The target was an ASCH domain-containing protein from Herpetosiphon, possibly a single domain of it. Its site combined exposed strand and loop backbone with hydrophobic patches on the neighbouring helices, and the binder was a 92-residue miniprotein. Every structure and outcome here was computed, and nothing was measured.

Target sequence: MSEAANAYYFSEGQVWRYHTRPNEPESAILINKIEYHSGLGAIFHISIAGVQVKNPHGEEPLTQLGHFPVVAASLEQSLTELVDTNVDNPSYLEGYESWREAFVQGKAGVFNIPVEQIISFVEEAINRSEA

Starting binder: QKFILILSDGTEYILKKSHGYVREIGDKVYFFFNVEVEDVDDEDESYYLQSFGYYDKKDRFAIFMLMELIEDVDEEEAEEEAEKKFDEFIEQ

Computed backbone of the complex, before any changes:
């Protein structure tokens, strides 16, 4: 009845508040698509709005991240409050289709960590300098 | 402390430090990450996950694609391969 039961209540088009990074209190997660995989279970393709990701080519942070694939554990550790439903966002599709091509070849994966940590990882990767 | 990525065959990898660069073309910034990853069950081997993406400066929107796990290369070889794939990706 605990975390596993929560996975059955997630639906495509839901917008959730979550345990955000301190500088992103208004950030929200959209569940764009849910796929079921025999080995991994449910895979959730999410978008994240209201972030403040520092970027290397401007003074203004990124405010939206279009697509990440996560498993239920990531959402269960992250989500706090459902705030909208039936939201449609086609902008994730380019990332999803590219990911799916690699995933079926065994070359791509899914995250199983809290969403705020995924955001921090991406920010660090974007801002790391090249030698 | 550890970032975990799971591949389609169920193999778990620890995401380590990434190394990448960006190329600005118009209103878009294209980037790649050459992410060192470590098999949870075999810490002595390093692999590289190459991820590409872009962000749109106008919309302040970014999208990321985790694309390919690379085996049997050192860091320099992985970097060279990633740059070649990245150039081809941009040219399409």
């Amino acid at each position: 009845m605990s975390e596993a039961a929560n996975a059955y209540y997630f639906s495509e088009g839901q917008v959730w508040r979550y345990h955000t990074r301190p500088n992103e209190p208004e950030s929200a997660i959209l569940i764009n698509k849910i796929e079921y995989h025999s080995g991994l279970g449910a895979i959730f393709h999410i978008s994240i709005a209201g972030v403040q990701v520092k970027n290397p080519h401007g003074e203004e942070p990124l405010t939206q991240l279009g697509h990440f694939p996560v498993v239920a554990a990531s959402l269960e550790q992250s989500l706090t409050e459902l705030v909208d439903t039936n939201v449609d966002n086609p902008s994730y599709l380019e990332g999803y289709e590219s990911w799916r091509e690699a995933f079926v070849q065994g070359k791509a994966g899914v995250f199983n960590i809290p969403v705020e940590q995924i955001i921090s990882f991406v920010e660090e990767a974007i801002n790391r300098s090249e030698a | 402390q550890k970032f975990i990525l799971i591949l389609s065959d169920g193999t778990e990898y620890i995401l380590k430090k990434s190394h990448g660069y960006v190329r600005e073309i118009g209103d878009k910034v294209y980037f790649f990450f050459n992410v060192e990853v470590e098999d949870v069950d075999d810490e002595d081997e390093s692999y590289y996950l190459q991820s590409f993406g872009y962000y749109d400066k106008k919309d302040r929107f970014a999208i990321f694609m985790l694309m390919e796990l690379i085996e049997d290369v050192d860091e320099e070889e992985a970097e060279e391969e990633a740059e070649k794939k990245f150039d081809e990706f941009i040219e399409q």

Initially, the binder's first strand paired with target Val110 and its fifth with target Gln64 and Gly66, while several hydrophobic side chains gathered around target Phe121. Each step mutated the best binder so far, the working design, and was compared with it.

## Step 1: A62E/L66T

A62E/L66T placed the binder far below the starting design in predicted binding. Binder Ala62, in the fifth strand, had made backbone hydrogen bonds to target Gln64 and Gly66, and glutamate lost them. Loop residue Thr66 settled against target Ser98 and Ala102. The broken pairing was a plausible cause, though neither mutation was isolated.

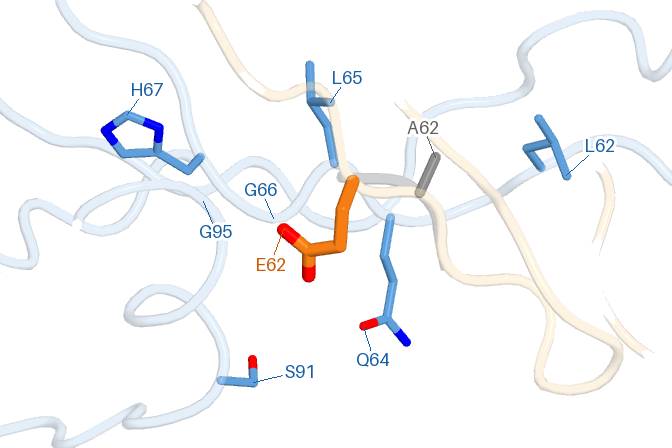
A62E near target Gln64 and Gly66, with the old side chain gray, the new one orange and target residues blue. Throughout, dashed lines are the polar contacts of just the one model drawn; some don't hold up in repeat predictions, and the text doesn't count them.

## Step 2: L66A

Following L66A, the binder was predicted to bind more tightly, and this became the working design. Leucine had only grazed target Trp99, Ala102, Ala108 and Phe111, and alanine just brushed Ser98. Binder Glu68 traded its salt bridge to target Lys107 for contact with Ala102. Removing poorly fitted bulk may have let the loop settle.

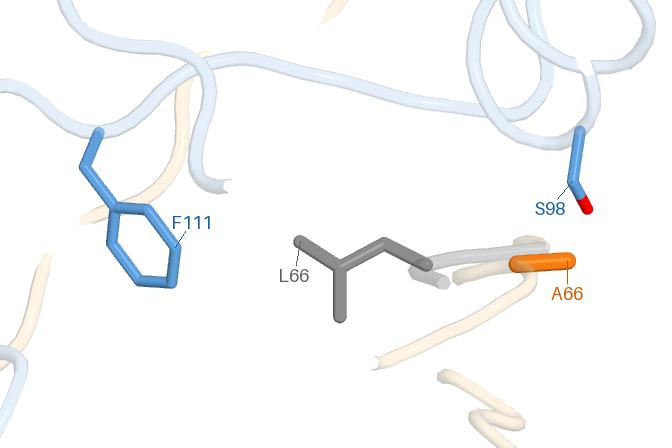
L66A with target Ser98 and Phe111.

## Step 3: G20A

The predicted effect of G20A was a reduction in binding. In the binder's second strand, Gly20 and Val22 had formed backbone hydrogen bonds with target Glu130. Both lost them, and alanine offered only glancing contact with target Ala125 and Ser129. This stretch may need glycine's small size or conformational freedom.

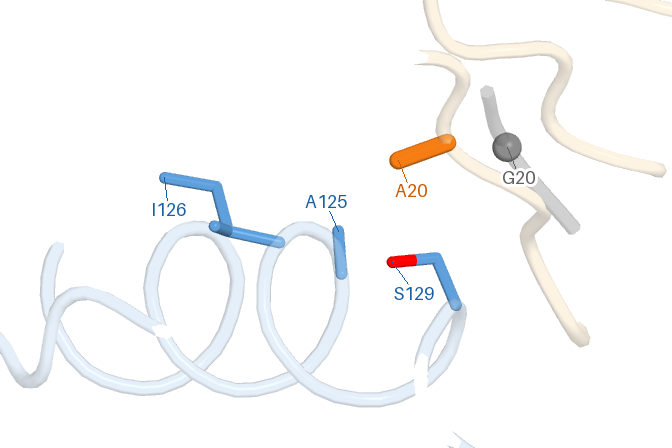
G20A beside target Ala125, Ile126 and Ser129.

## Step 4: Y54R/D59H

Y54R/D59H came out far worse in the modelling. Binder Tyr54, in the fourth strand, had both lain against and hydrogen-bonded to target Glu94, whereas arginine made a salt bridge. Loop position 59 stayed marginal, and the distant backbone bonds to target Glu130 disappeared. An exposed ion pair may be a poor substitute for the ring, but histidine could share responsibility.

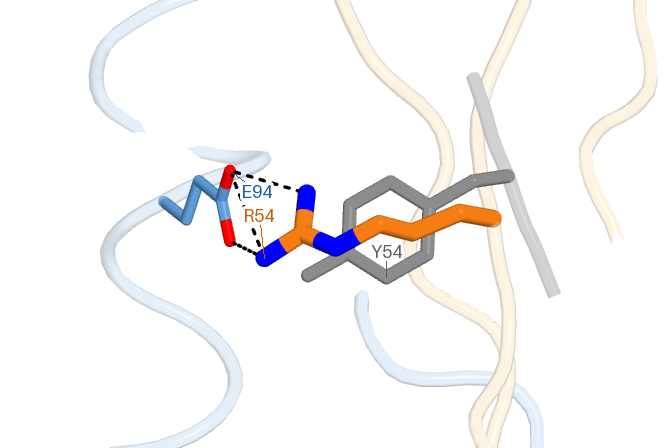
Y54R with target Glu94.

## Step 5: F61K

Versus the working design, F61K was predicted to bind about equally well and was not kept. Binder Phe61, in the loop before the fifth strand, had rested on target Gln64, Gly66 and Ser91. Lysine retained Gln64 and hydrogen-bonded to Ser91, so this polar surface apparently did not need a ring.

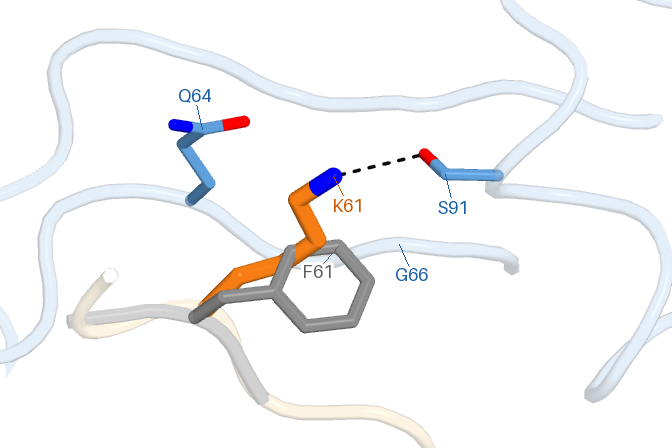
F61K with target Gln64, Gly66 and Ser91.

## Step 6: L7M

For the L7M variant, predicted affinity improved, and the mutation was carried forward. In the first strand, leucine had contacted target Ala108, and methionine reached Lys107 as well. Binder Ile4 also gained a backbone hydrogen bond to target Asn112. The longer, unbranched side chain may have helped the strands lie together.

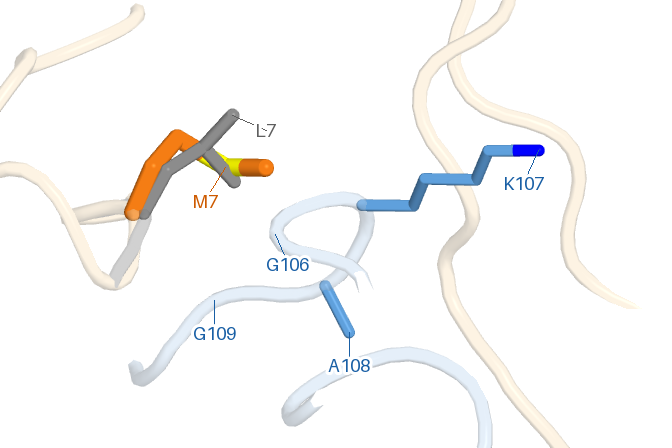
L7M along target Gly106 to Gly109.

## Step 7: F33Y

The calculation placed F33Y below the working design. Binder Phe33, in the third strand, had covered target Ala125 and Ile126. Tyrosine added hydrogen bonds to their backbone and touched Ser129, but binder Gly20 and Val22 lost their pairing with target Glu130. Accommodating the hydroxyl probably cost more than it returned.

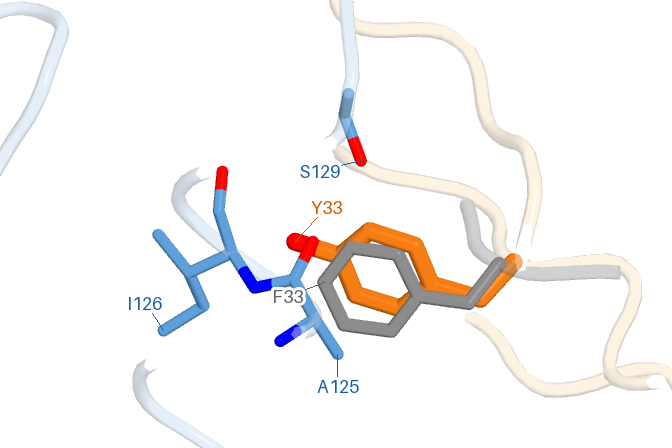
F33Y with target Ala125, Ile126 and Ser129.

## Step 8: F3Y/S18T

With F3Y/S18T, binding was expected to tighten, and both mutations joined the working design. Tyr3, in the binder's first strand, kept phenylalanine's contacts with target Ile113, Gln117 and Phe121. In the second strand, Ser18 had hardly engaged the target, whereas threonine sat against Phe121 and Ala125. Its extra methyl was an attractive explanation, but was never tested alone.

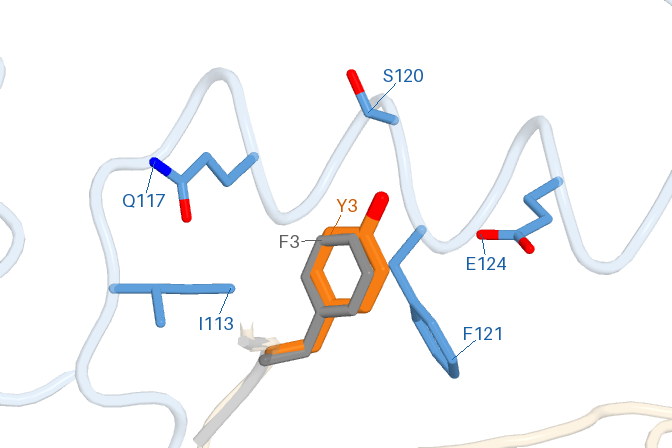
F3Y with target Ile113, Gln117 and Phe121.

## Step 9: R60K

The computed effect of R60K was essentially neutral, so arginine stayed. In this binder loop, lysine preserved the salt bridge to target Glu60 and the backbone bonds to Thr63 and Gln64, while losing a hydrogen bond to the Pro61 backbone. Either long, positive side chain seemed adequate.

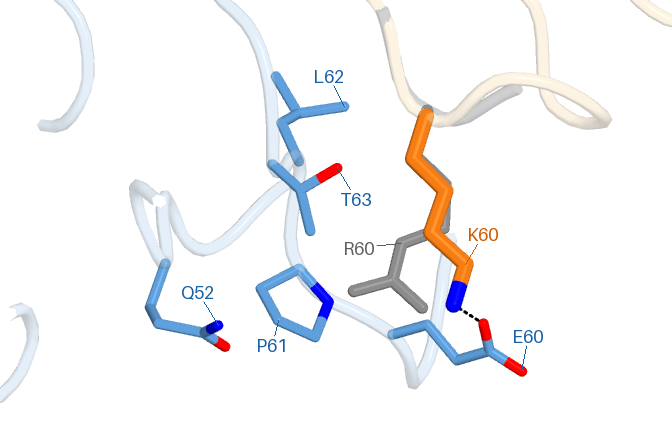
R60K with target Glu60, Pro61 and Thr63.

## Step 10: M67R

M67R was modelled as worse than the working design. Binder Met67, in the loop after the fifth strand, had nestled against target Phe111 and Phe121. Arginine gave up both for a hydrogen bond to target His67, probably because this aromatic patch poorly accommodates a charged group.

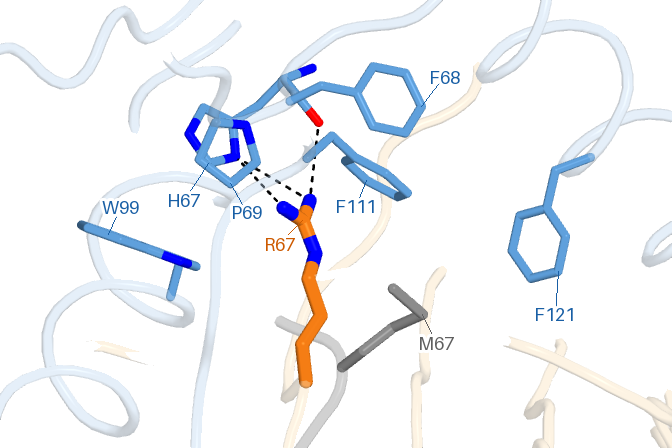
M67R with target His67, Phe111 and Phe121.

## Step 11: S8N/E68D

S8N/E68D was predicted to bind about as well as the working design and was set aside. Both were binder loop positions. Asn8 kept serine's contact with target Phe103 and added hydrogen bonds to its backbone and to His37. Asp68 exchanged contact with target Ala102 for a salt bridge to Lys107. These polar gains brought no net benefit, perhaps because binder Met67 slipped off target Phe111.

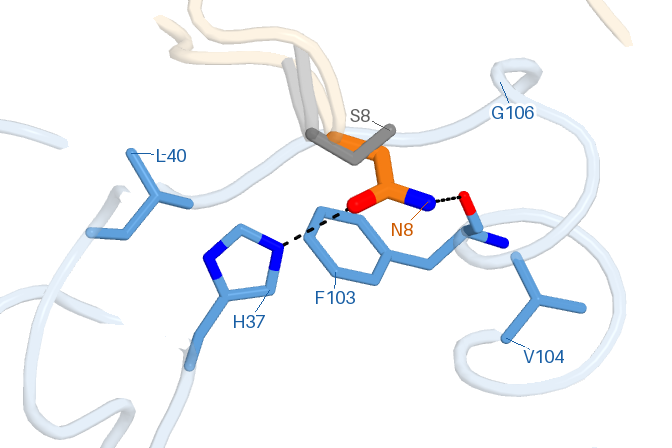
S8N with target His37 and Phe103.

## Step 12: D59T/F61M

For D59T/F61M, computed affinity held roughly steady, and neither mutation was kept. Binder position 59 still only skimmed target Thr63 and Gln64, and Met61 retained Gln64 and Ser91 but not Gly66. The backbone bonds to target Glu130 vanished here too, as binder Glu24 gained a hydrogen bond to target His57, so losing them was not always costly.

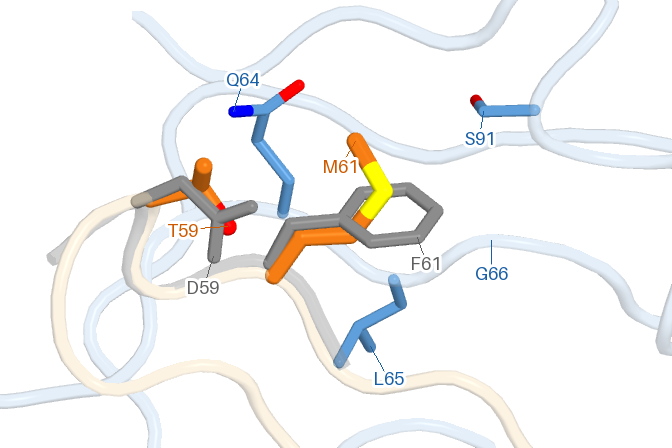
F61M/D59T near target Gln64, Gly66 and Ser91.

## Step 13: F64A

F64A fell below the working design in predicted binding. Binder Phe64, in the fifth strand, had reached target Val122, whereas alanine made only faint contact with Gly95. Binder Phe31 also lost target Ile126. Removing the ring likely left a hydrophobic gap.

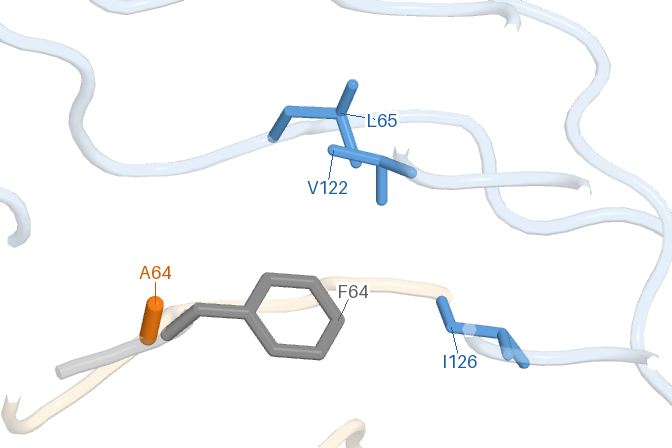
F64A with target Leu65, Val122 and Ile126.

## Step 14: E68Q

After E68Q, the binder was expected to bind less tightly. Glutamine touched target Ala102 just as glutamate had, so local contacts did not explain the result. Longer-range attraction to target Lys107 may have mattered, which would fit the tolerance of aspartate in step 11. Binder Ile4 also lost its backbone bond to target Asn112.

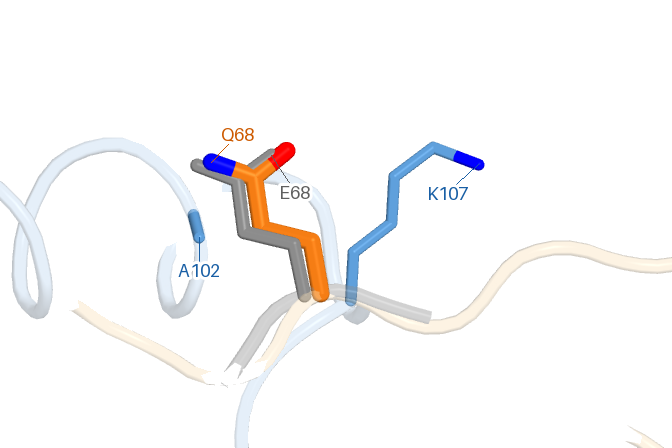
E68Q with target Ala102 and Lys107.

## Step 15: S8K

The predicted effect of S8K was about neutral, and serine remained. Lysine kept the binder's contact with target Phe103, reached Gly106 and hydrogen-bonded to the Val104 backbone. As with asparagine, the extra bonding here may have merely replaced interactions with water.

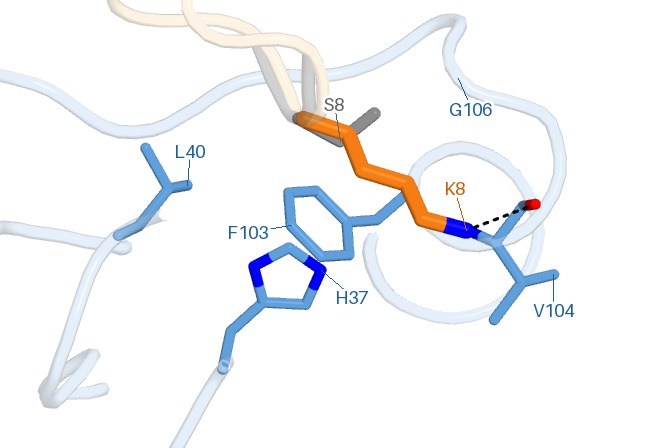
S8K with target Phe103, Val104 and Gly106.

## Step 16: G20R/R60S

G20R/R60S came out worse in the prediction. Binder Arg20 hydrogen-bonded to the backbone of target Ile126 and Arg128, but the pairing with Glu130 was lost, as with alanine. Binder Ser60 kept the backbone bonds to target Thr63 and Gln64 but forfeited the Glu60 salt bridge. Either mutation could have been responsible.

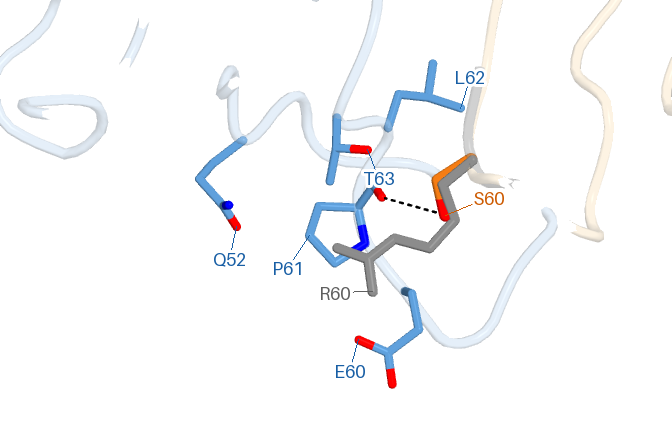
R60S with target Glu60, Pro61, Leu62 and Thr63.

## The final design

The best design was the one from step 8, carrying F3Y/L7M/S18T/L66A. It was predicted to bind far better than the start, with a confidently modelled interface.

Final binder: QKYILIMSDGTEYILKKTHGYVREIGDKVYFFFNVEVEDVDDEDESYYLQSFGYYDKKDRFAIFMAMELIEDVDEEEAEEEAEKKFDEFIEQ

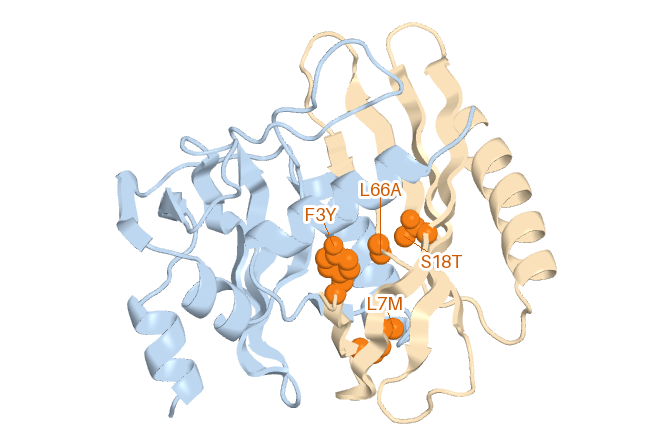
The whole final complex, with the target pale blue, the binder pale orange and side chains that differ from the start shown as orange spheres.

## What this target wants

The predictions favored a binder that paired backbones with the target and covered its hydrophobic patches closely. Binder Ile4 and Ile6 paired with target Asn112 and Val110, and binder Arg60 and Ala62 with the target's Thr63 to Gly66 loop. Around target Phe111 and the helix from Phe121 to Ile126, the preferred binder residues were Met67, Phe64 and Phe33, with Tyr3 and Thr18 supported as a pair.

Elsewhere on the binder, the models favored flexible methionine at 7, small alanine at 66 and glycine at 20. They were also consistent with a positive residue at 60, an acid at 68 and tyrosine at 54, while positions 8 and 61 tolerated varied side chains.

The changes to avoid, by these predictions, were charge at 67, a hydroxyl on the ring at 33, loss of the ring at 64, any side chain at 20 and neutralizing 68. Glutamate at 62 and arginine at 54 were suspect, though each was tried only in combination. Extra hydrogen bonds and salt bridges did not reliably improve predicted binding, particularly when they displaced existing packing or backbone pairing.